# Side-chain changes in a minibinder against an RNA pyrophosphohydrolase

The target was an RNA pyrophosphohydrolase from Planctomycetaceae, possibly a single domain of the full protein.

Target sequence: MQIRTKVIISLIHGGQVLLSEGFDPIRKFQFYIPVGGGVEFRERLQNAAARELFEELGLKDQTLEFLNFHESIFEFNGVPEHEIMYHYQCRISDSVKAALPAEGIESDGATFKITWFAGEELSSIRKGLVPPTIYDDLCQILLQDD

Starting binder, 77 residues: GLSDEEQERRVAADPRLRDLIARVRQATSEDEVRRLREELFQAVRDMGLSPAVRAKEERALDKIIRRVGAGAAILSQ

Predicted starting complex, target first:
């Protein structure tokens, strides 16, 4: 058993965050997770985040800012899981947002839903956030008013 | 042999992998996901991929499988 290192990236535009949506058919509820994935052996975290943005959304050459890390400890498939997730934000321009695909793309050609959420919507999706502790990060980004 | 790009195209088009992935997405128990996961990873091993392509494809499969069980991470917090 091993501790997995992952990156998750919250794209930010116009006071909104992009999250992937899914449905857990085993536990029967909606979930929301920033795009991202596992860090490879000998891969720097920032390079993993850039790679995931390209693989899932086709984005290149974006500036990434580290926000926080989160631990996720659970059991899946009868196996204890331990993940450390490094959360980055990525503020994108109008032109980059306009070029985003309508959905994220997986390796088999299947798509996954991506949705923009405003700060006032965060409380309504809080129970489905993966990991749940990113709620504080997102509030700080989207609800921090001047 | 085949370039990494050609190998990736063959994986994406493989009917066995496509069928198994579809069945994972419709699975309603962790026992079912566990059995399908074993079949998926064995199918990838059977394709004779380069180490780099194999590692990439295994990460992609793990991500798909993990989305099916995302609630386990939430409910354990």
């Amino acid at each position: 058993m091993q501790i997995r290192t992952k990156v998750i990236i919250s794209l930010i535009h116009g006071g909104q965050v992009l999250l992937s949506e899914g449905f857990d058919p085993i536990r029967k509820f909606q979930f929301y997770i920033p795009v991202g994935g596992g860090v490879e052996f000998r891969e720097r975290l920032q390079n993993a985040a850039a790679r995931e943005l390209f693989e899932e959304l086709g984005l290149k050459d974006q500036t990434l800012e580290f926000l926080n890390f989160h631990e996720s400890i659970f059991e899946f498939n009868g196996v204890p899981e331990h993940e450390i997730m490094y959360h980055y934000q990525c503020r994108i321009s109008d032109s980059v947002k306009a070029a985003l695909p309508a959905e994220g793309i997986e390796s088999d050609g299947a798509t996954f839903k991506i949705t923009w959420f405003a700060g006032e919507e965060l409380s309504s999706i809080r129970k489905g956030l993966v990991p749940p502790t990113i709620y504080d990060d997102l509030c700080q980004i989207l609800l921090q008013d001047d | 042999g085949l370039s990494d790009e050609e190998q990736e195209r063959r994986v994406a088009a493989d009917p066995r992998l496509r069928d198994l992935i579809a069945r994972v997405r419709q699975a309603t128990s962790e026992d079912e996901v566990r059995r399908l996961r074993e079949e998926l990873f064995q199918a990838v091993r059977d394709m004779g991929l380069s180490p780099a392509v194999r590692a990439k494809e295994e990460r992609a499969l793990d991500k798909i499988i993990r989305r099916v069980g995302a609630g386990a991470a939430i409910l354990s917090q």

The site on the target combined aromatic strand residues (Phe29, Phe31, Phe74, Phe76 and Phe112) with charged ones (Arg4, Glu52, Glu56, Glu81, Glu83 and Glu106). Loops bearing Ile26, Arg27, Asn77, Ser107 and Asp108 completed it. The binder met this surface mainly through its fourth helix, with support from the second and third.

All structures and outcomes here were computed, and none was confirmed by experiment. Each mutant was compared with the parent sequence, meaning the best design at that point.

## Contacts with the target's loops

Binder Ala27, in the loop between the second and third helices, only grazed target Pro25 and Ile26. The A27K mutant came out behind in the prediction and was dropped. Lysine could not be placed with confidence, so the contacts offered no explanation.

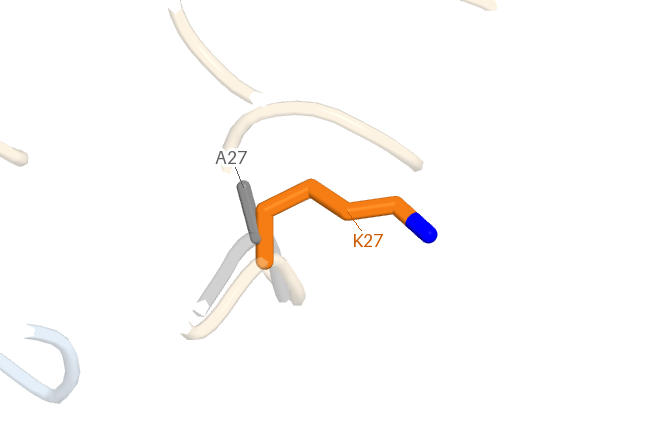
Close-up of A27K, with the old side chain gray and the new one orange; target residues, blue in the close-ups, are too distant to be drawn here. Here and below, any dashes link polar atoms that lie close in one sampled model; the text follows the consensus of the predictions, so the two can differ.

A60I changed a fourth-helix alanine that lay just within reach of target Ser107. The prediction put this mutant about level with the parent sequence, which was retained. Isoleucine packed against Ser107, but a hydrocarbon side chain probably had little to gain from a small polar partner.

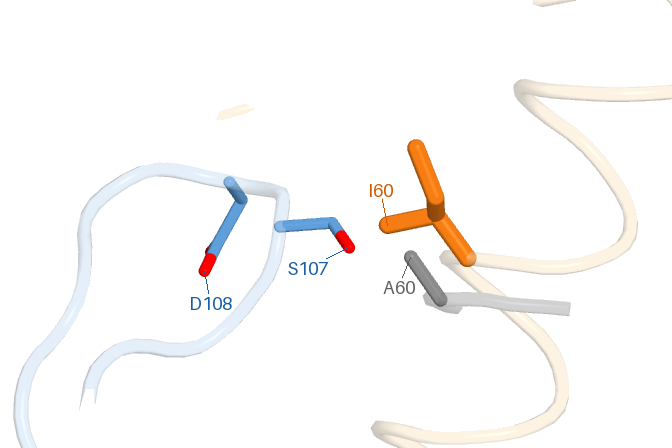
A60I beside target Ser107 and Asp108.

## The fourth helix and the binder's tail

Binder Ile74, at the end of the fourth helix, rested on target Phe29, Gly128 and Val130. With I74A, the design came out ahead in the prediction and became the parent sequence. Alanine kept only the Phe29 contact. Elsewhere, binder Arg66 began packing on target Arg4, while binder Arg67 lost its salt bridge to target Glu106 and binder Ala72 left target Phe76. The lost contacts did not explain the gain, though a smaller residue may have let the helix end settle more comfortably.

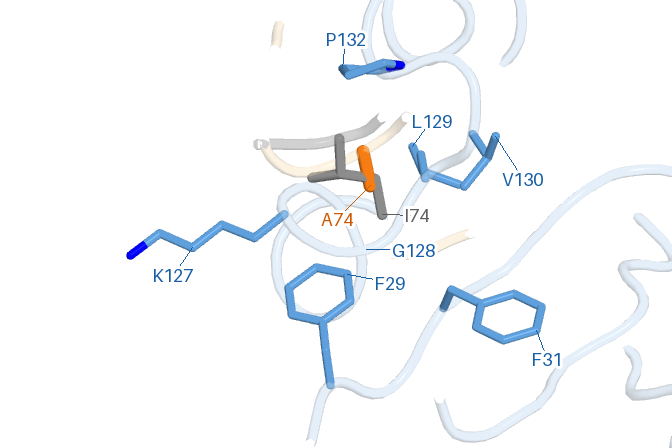
I74A with target Phe29, Gly128, Val130 and their neighbors.

R66H replaced a fourth-helix arginine that formed salt bridges with target Glu81 and Glu83, packed on target Arg4, and lay near the positive charges of both Arg4 and Lys6. This mutant fell behind in the prediction. Histidine packed on Arg4 and hydrogen-bonded to it, and binder Arg67 regained target Glu106, but position 66 no longer paired with the glutamates. That pairing, beyond a shorter and mostly neutral side chain, was probably worth more than relief from the repulsion.

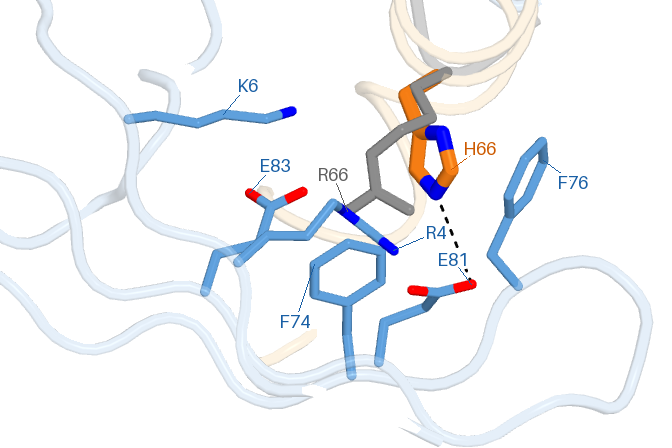
R66H among target Arg4, Lys6, Glu81 and Glu83.

The binder's terminal residue, Gln77, lay against target Pro132. Changing it, in Q77R, left the design behind the parent sequence in the prediction. Arginine gave up the proline and only brushed target Ile73, so the added charge apparently found no partner to offset the lost packing.

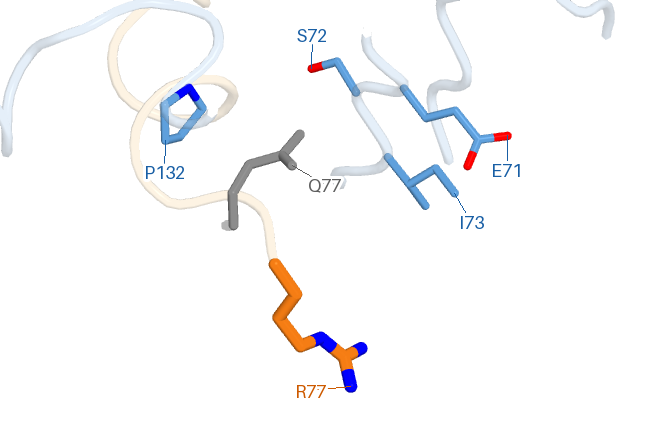
Q77R near target Ile73 and Pro132.

## The fourth helix over the aromatic strands

Binder Arg67 hydrogen-bonded to target Ser20 and the backbone of Glu21, and packed on target Phe31 and Phe112. R67Y came out far behind in the prediction. Tyrosine preserved the hydrogen bonds and the Phe31 contact but lost Phe112. Arginine's flexible chain may have fitted between the rings better, and its positive charge probably suited a pocket bordered by target Glu106.

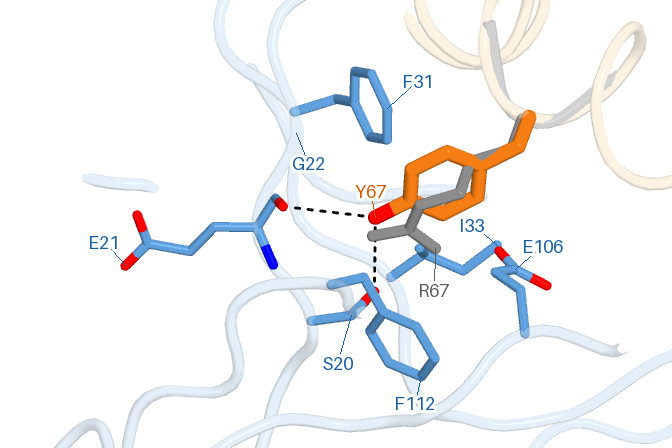
R67Y with target Ser20, Glu21, Phe31, Glu106 and Phe112.

I65Y changed a fourth-helix isoleucine that packed on target Phe76. The mutant moved ahead in the prediction and was carried forward, making the parent sequence I74A+I65Y. Tyrosine held on to Phe76 and added a hydrogen bond to target Asn77, plausibly a good match for an aromatic ring next to a polar loop residue. The third helix also adjusted: binder Val33 replaced Glu30 against target Ile26, and Glu30 lost its hydrogen bond to the target Asn77 backbone.

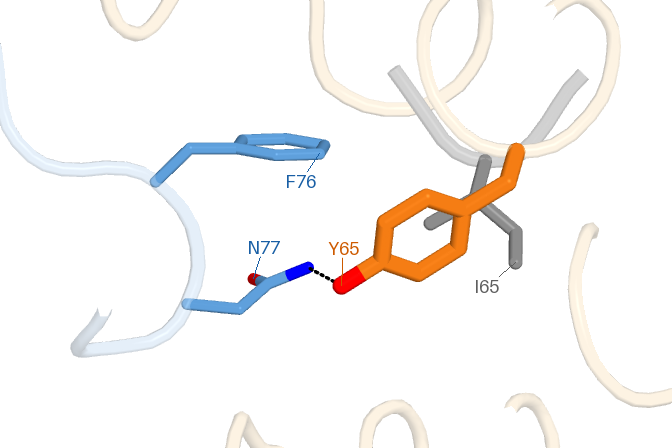
I65Y beside target Phe76 and Asn77.

Binder Ala70, further along the fourth helix, sat on target Phe31. The prediction placed A70V far behind the parent sequence. Valine additionally reached target Ile33 and Val130, and binder Glu30 gained contacts, but binder Ile64 lost target Glu106 and binder Val33 lost target Ile26. A side chain that branches close to the backbone may have sat poorly in the helix and disturbed its seating.

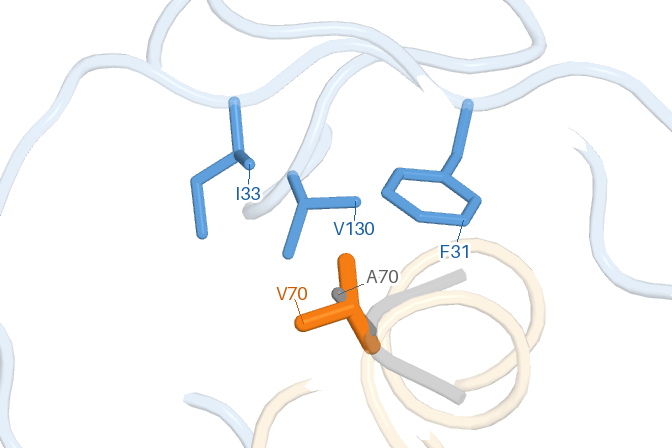
A70V with target Phe31, Ile33 and Val130.

A72Y put a ring in place of the fourth-helix alanine that touched target Arg27 and Phe74. This mutant also came out far behind in the prediction. Tyrosine kept Arg27 but exchanged Phe74 for Phe76, and the binder again lost the contacts of Ile64 with target Glu106 and of Val33 with target Ile26. The space probably could not take the extra bulk without a shift of the binder.

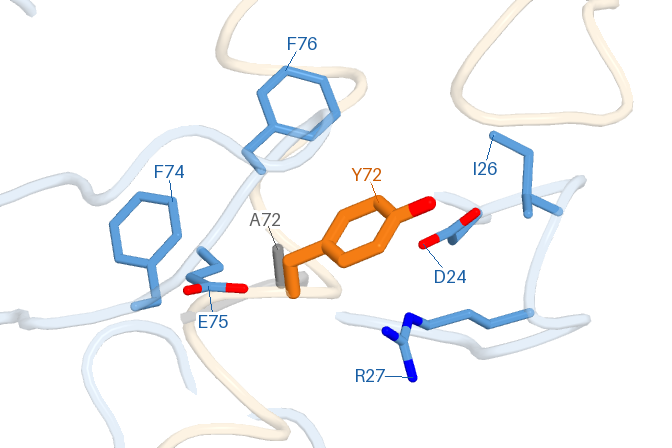
A72Y among target Arg27, Phe74 and Phe76.

## The loops flanking the site

Binder Thr28, in the loop before the third helix, made glancing contact with target Pro25 and Ile26. T28F trailed the parent sequence by a wide margin in the prediction. Phenylalanine only skimmed Ile26, where binder Glu30 took over from Val33. These small shifts did not account for the result, although threonine at such a position often caps the following helix, which phenylalanine cannot do.

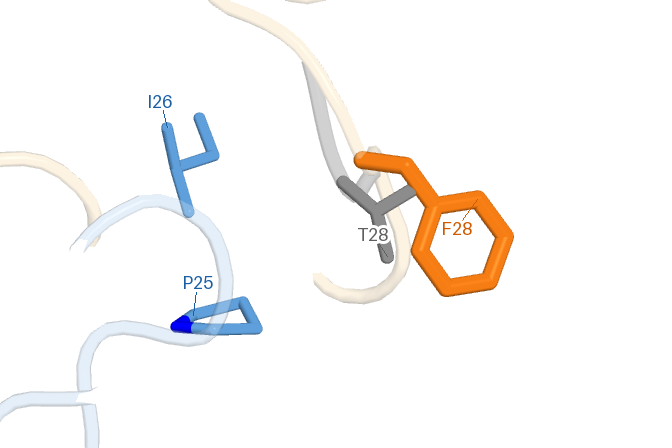
T28F near target Pro25 and Ile26.

Binder Ala60, with its marginal contact to target Ser107, was next changed by A60Y. The design came out far behind in the prediction. Tyrosine packed on target Glu106, Ser107 and Asp108 and hydrogen-bonded to both the side chain and backbone of Asp108. However, binder Ile21 lost Asp108, and binder Ile64 lost both Glu106 and Asp108. Since isoleucine had been tolerated here, the larger ring probably displaced neighbors that served this loop better.

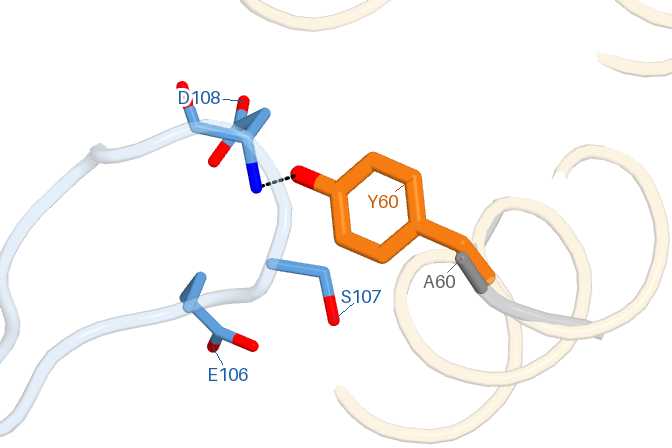
A60Y against target Glu106, Ser107 and Asp108.

Binder Ile64, a helical turn away, packed on target Glu106 and Asp108. I64R finished far behind in the prediction. Although those acidic partners might have seemed to suit arginine, it had no reliable modelled position, and the cause could not be read from the contacts.

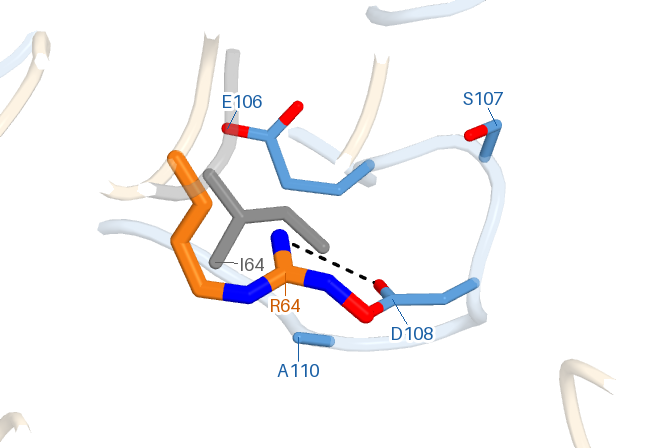
I64R with target Glu106, Ser107, Asp108 and Ala110.

## The aromatic and acidic patches beneath the fourth helix

A72L returned to the binder alanine lying against target Arg27 and Phe74. In the prediction, this mutant was far behind the parent sequence. Leucine kept both partners and added target Phe76, but binder Tyr65 lost its hydrogen bond to target Asn77, and binder Ile21 and Val33 lost target Asp108 and Ile26, respectively. Together with the tyrosine result, this suggested that position 72 needed to stay small.

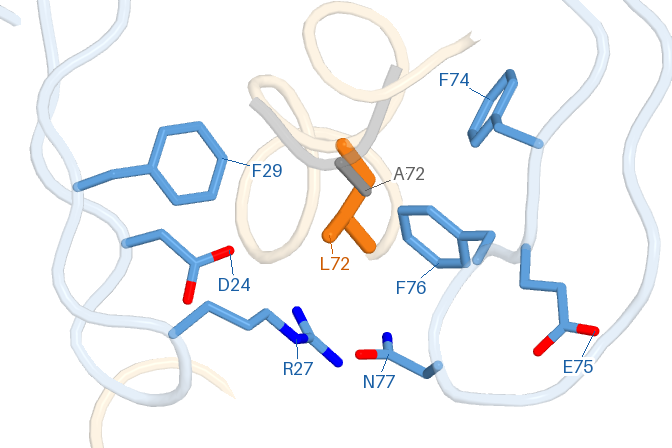
A72L among target Arg27, Phe74, Phe76 and Asn77.

A70S added a hydroxyl to the binder alanine resting on target Phe31. It came out behind in the prediction. Serine still touched Phe31, while binder Ala72 lost target Phe74. A polar group was probably unwelcome on this nonpolar surface, and serine also favors helices less than alanine does.

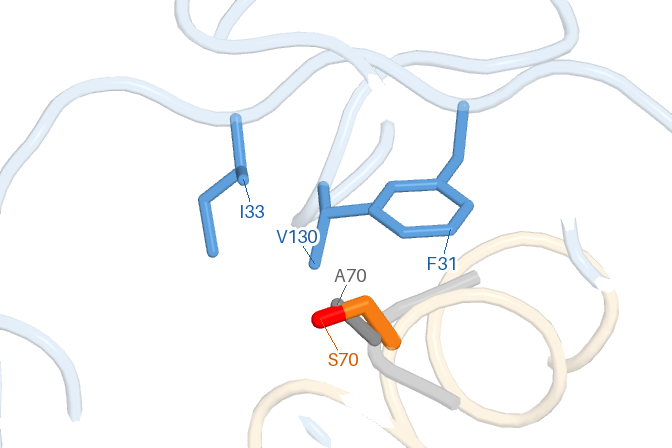
A70S with target Phe31, Ile33 and Val130.

R66H was made again, now in the parent sequence containing Tyr65, where binder Arg66 paired with target Glu81 and packed against the like-charged target Arg4. This time the prediction put the mutant far behind. Histidine again packed on and hydrogen-bonded to Arg4, and binder Val68 and Ala72 picked up target Phe76. The salt bridge disappeared in both backgrounds, making it the likeliest cause.

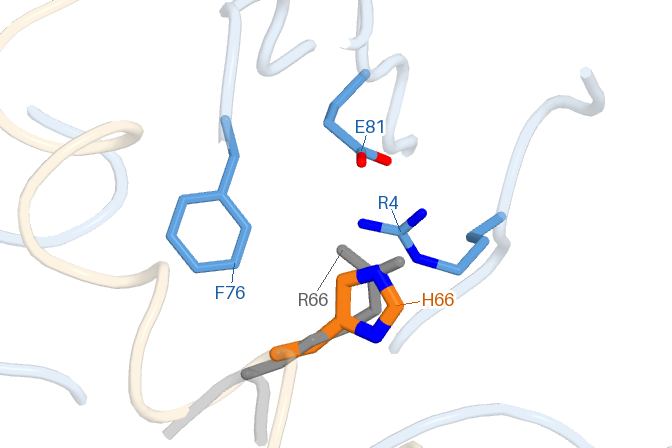
R66H with target Arg4, Phe76 and Glu81.

I64F substituted an aromatic ring for the binder isoleucine on target Glu106 and Asp108. The mutant lagged far behind in the prediction. Phenylalanine made only faint contact with Glu106, binder Arg25 switched its salt bridge from target Asp108 to Glu106, and binder Ala72 lost target Phe74. As arginine had also fared badly, the compact shape of isoleucine seemed to matter more than charge or hydrophobicity alone.

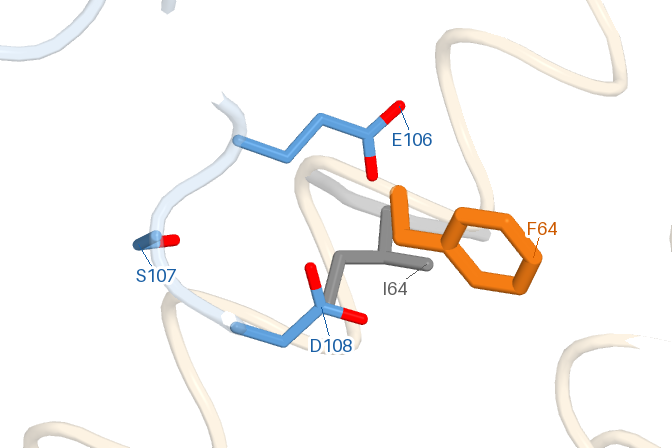
I64F beside target Glu106, Ser107 and Asp108.

With A70L, a longer nonpolar side chain replaced the binder alanine on target Phe31. The design came out behind in the prediction. Leucine touched target Phe31 and Ile33, and in the third helix binder Glu30 gained contacts while Val33 and Arg34 lost packing. Leucine cost less than the smaller valine, so bulk could not be the whole explanation. Alanine probably offered the best combination of small size, nonpolar character and helix preference.

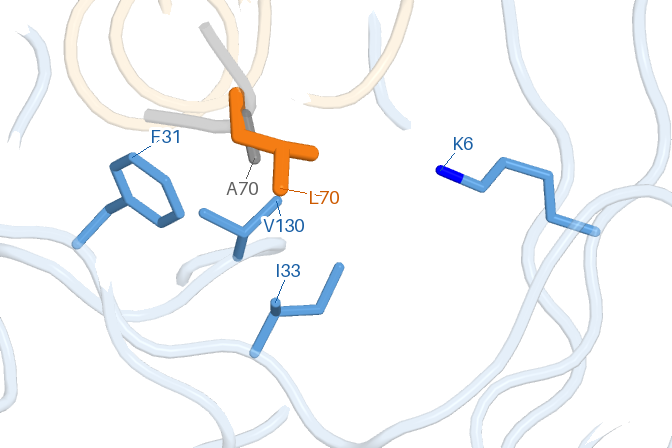
A70L with target Lys6, Phe31, Ile33 and Val130.

Binder Gly69, in the fourth helix, lay at the edge of contact with target Asp24, Arg27 and Phe76. G69I came out ahead in the prediction and was kept. Isoleucine packed on target Phe74, Phe76 and Glu81, probably filling a space that glycine had left open while also stiffening the helix. Binder Tyr65 gave up Phe76. Binder Glu30 gained packing on target Ile26 and Phe76 and a hydrogen bond to the Asn77 backbone, as binder Arg34 lost its own bond to that backbone and Val33 left Ile26.

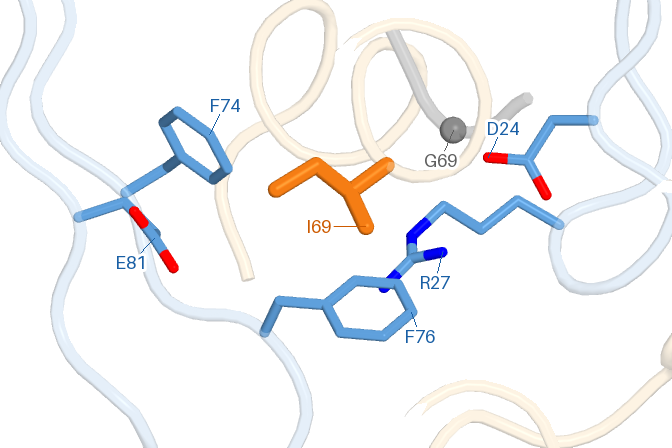
G69I among target Asp24, Arg27, Phe74, Phe76 and Glu81.

## The interface as a whole

The best design was I74A+I65Y+G69I. It came out far ahead of the starting binder in the prediction, and its interface was modelled with confidence.

Final sequence: GLSDEEQERRVAADPRLRDLIARVRQATSEDEVRRLREELFQAVRDMGLSPAVRAKEERALDKIYRRVIAGAAALSQ

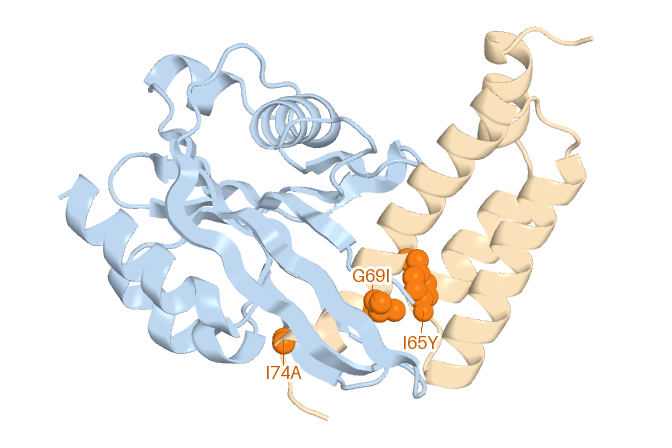
The whole final complex, with the target pale blue, the binder pale orange and the side chains that differ from the start shown as orange spheres.

The predictions favored a fourth helix whose side chains matched the space available over the target's aromatic residues. Binder position 69 benefited from isoleucine against target Phe74 and Phe76, whereas positions 70, 72 and 74 did best with alanine, against target Phe31, Phe74 and Phe29, respectively. Tyrosine was favored at binder position 65, although its contacts with target Phe76 and Asn77 were not evident in the final model.

Around this core, the predictions favored long, positive side chains: binder Arg66 for target Glu81 and Glu83, and binder Arg67 for target Ser20, Glu106 and Phe112. Binder Ile64 suited target Glu106 and Asp108. Further salt bridges joined binder Arg25 to target Asp108, Glu30 to target Arg27, Arg59 to target Glu40, Asp62 to target Arg4, and Lys63 to target Glu52, Glu56 and Glu106, but those binder positions were never varied.

The predictions argued against replacing binder Arg66, Arg67 or Ile64, enlarging Ala70 or Ala72, placing a ring at position 60, or putting the long or bulky residues tested at peripheral positions 27, 28 and 77. New contacts were most promising where they appeared to fill open space, and least so where they seemed to crowd the neighboring binder residues off the target.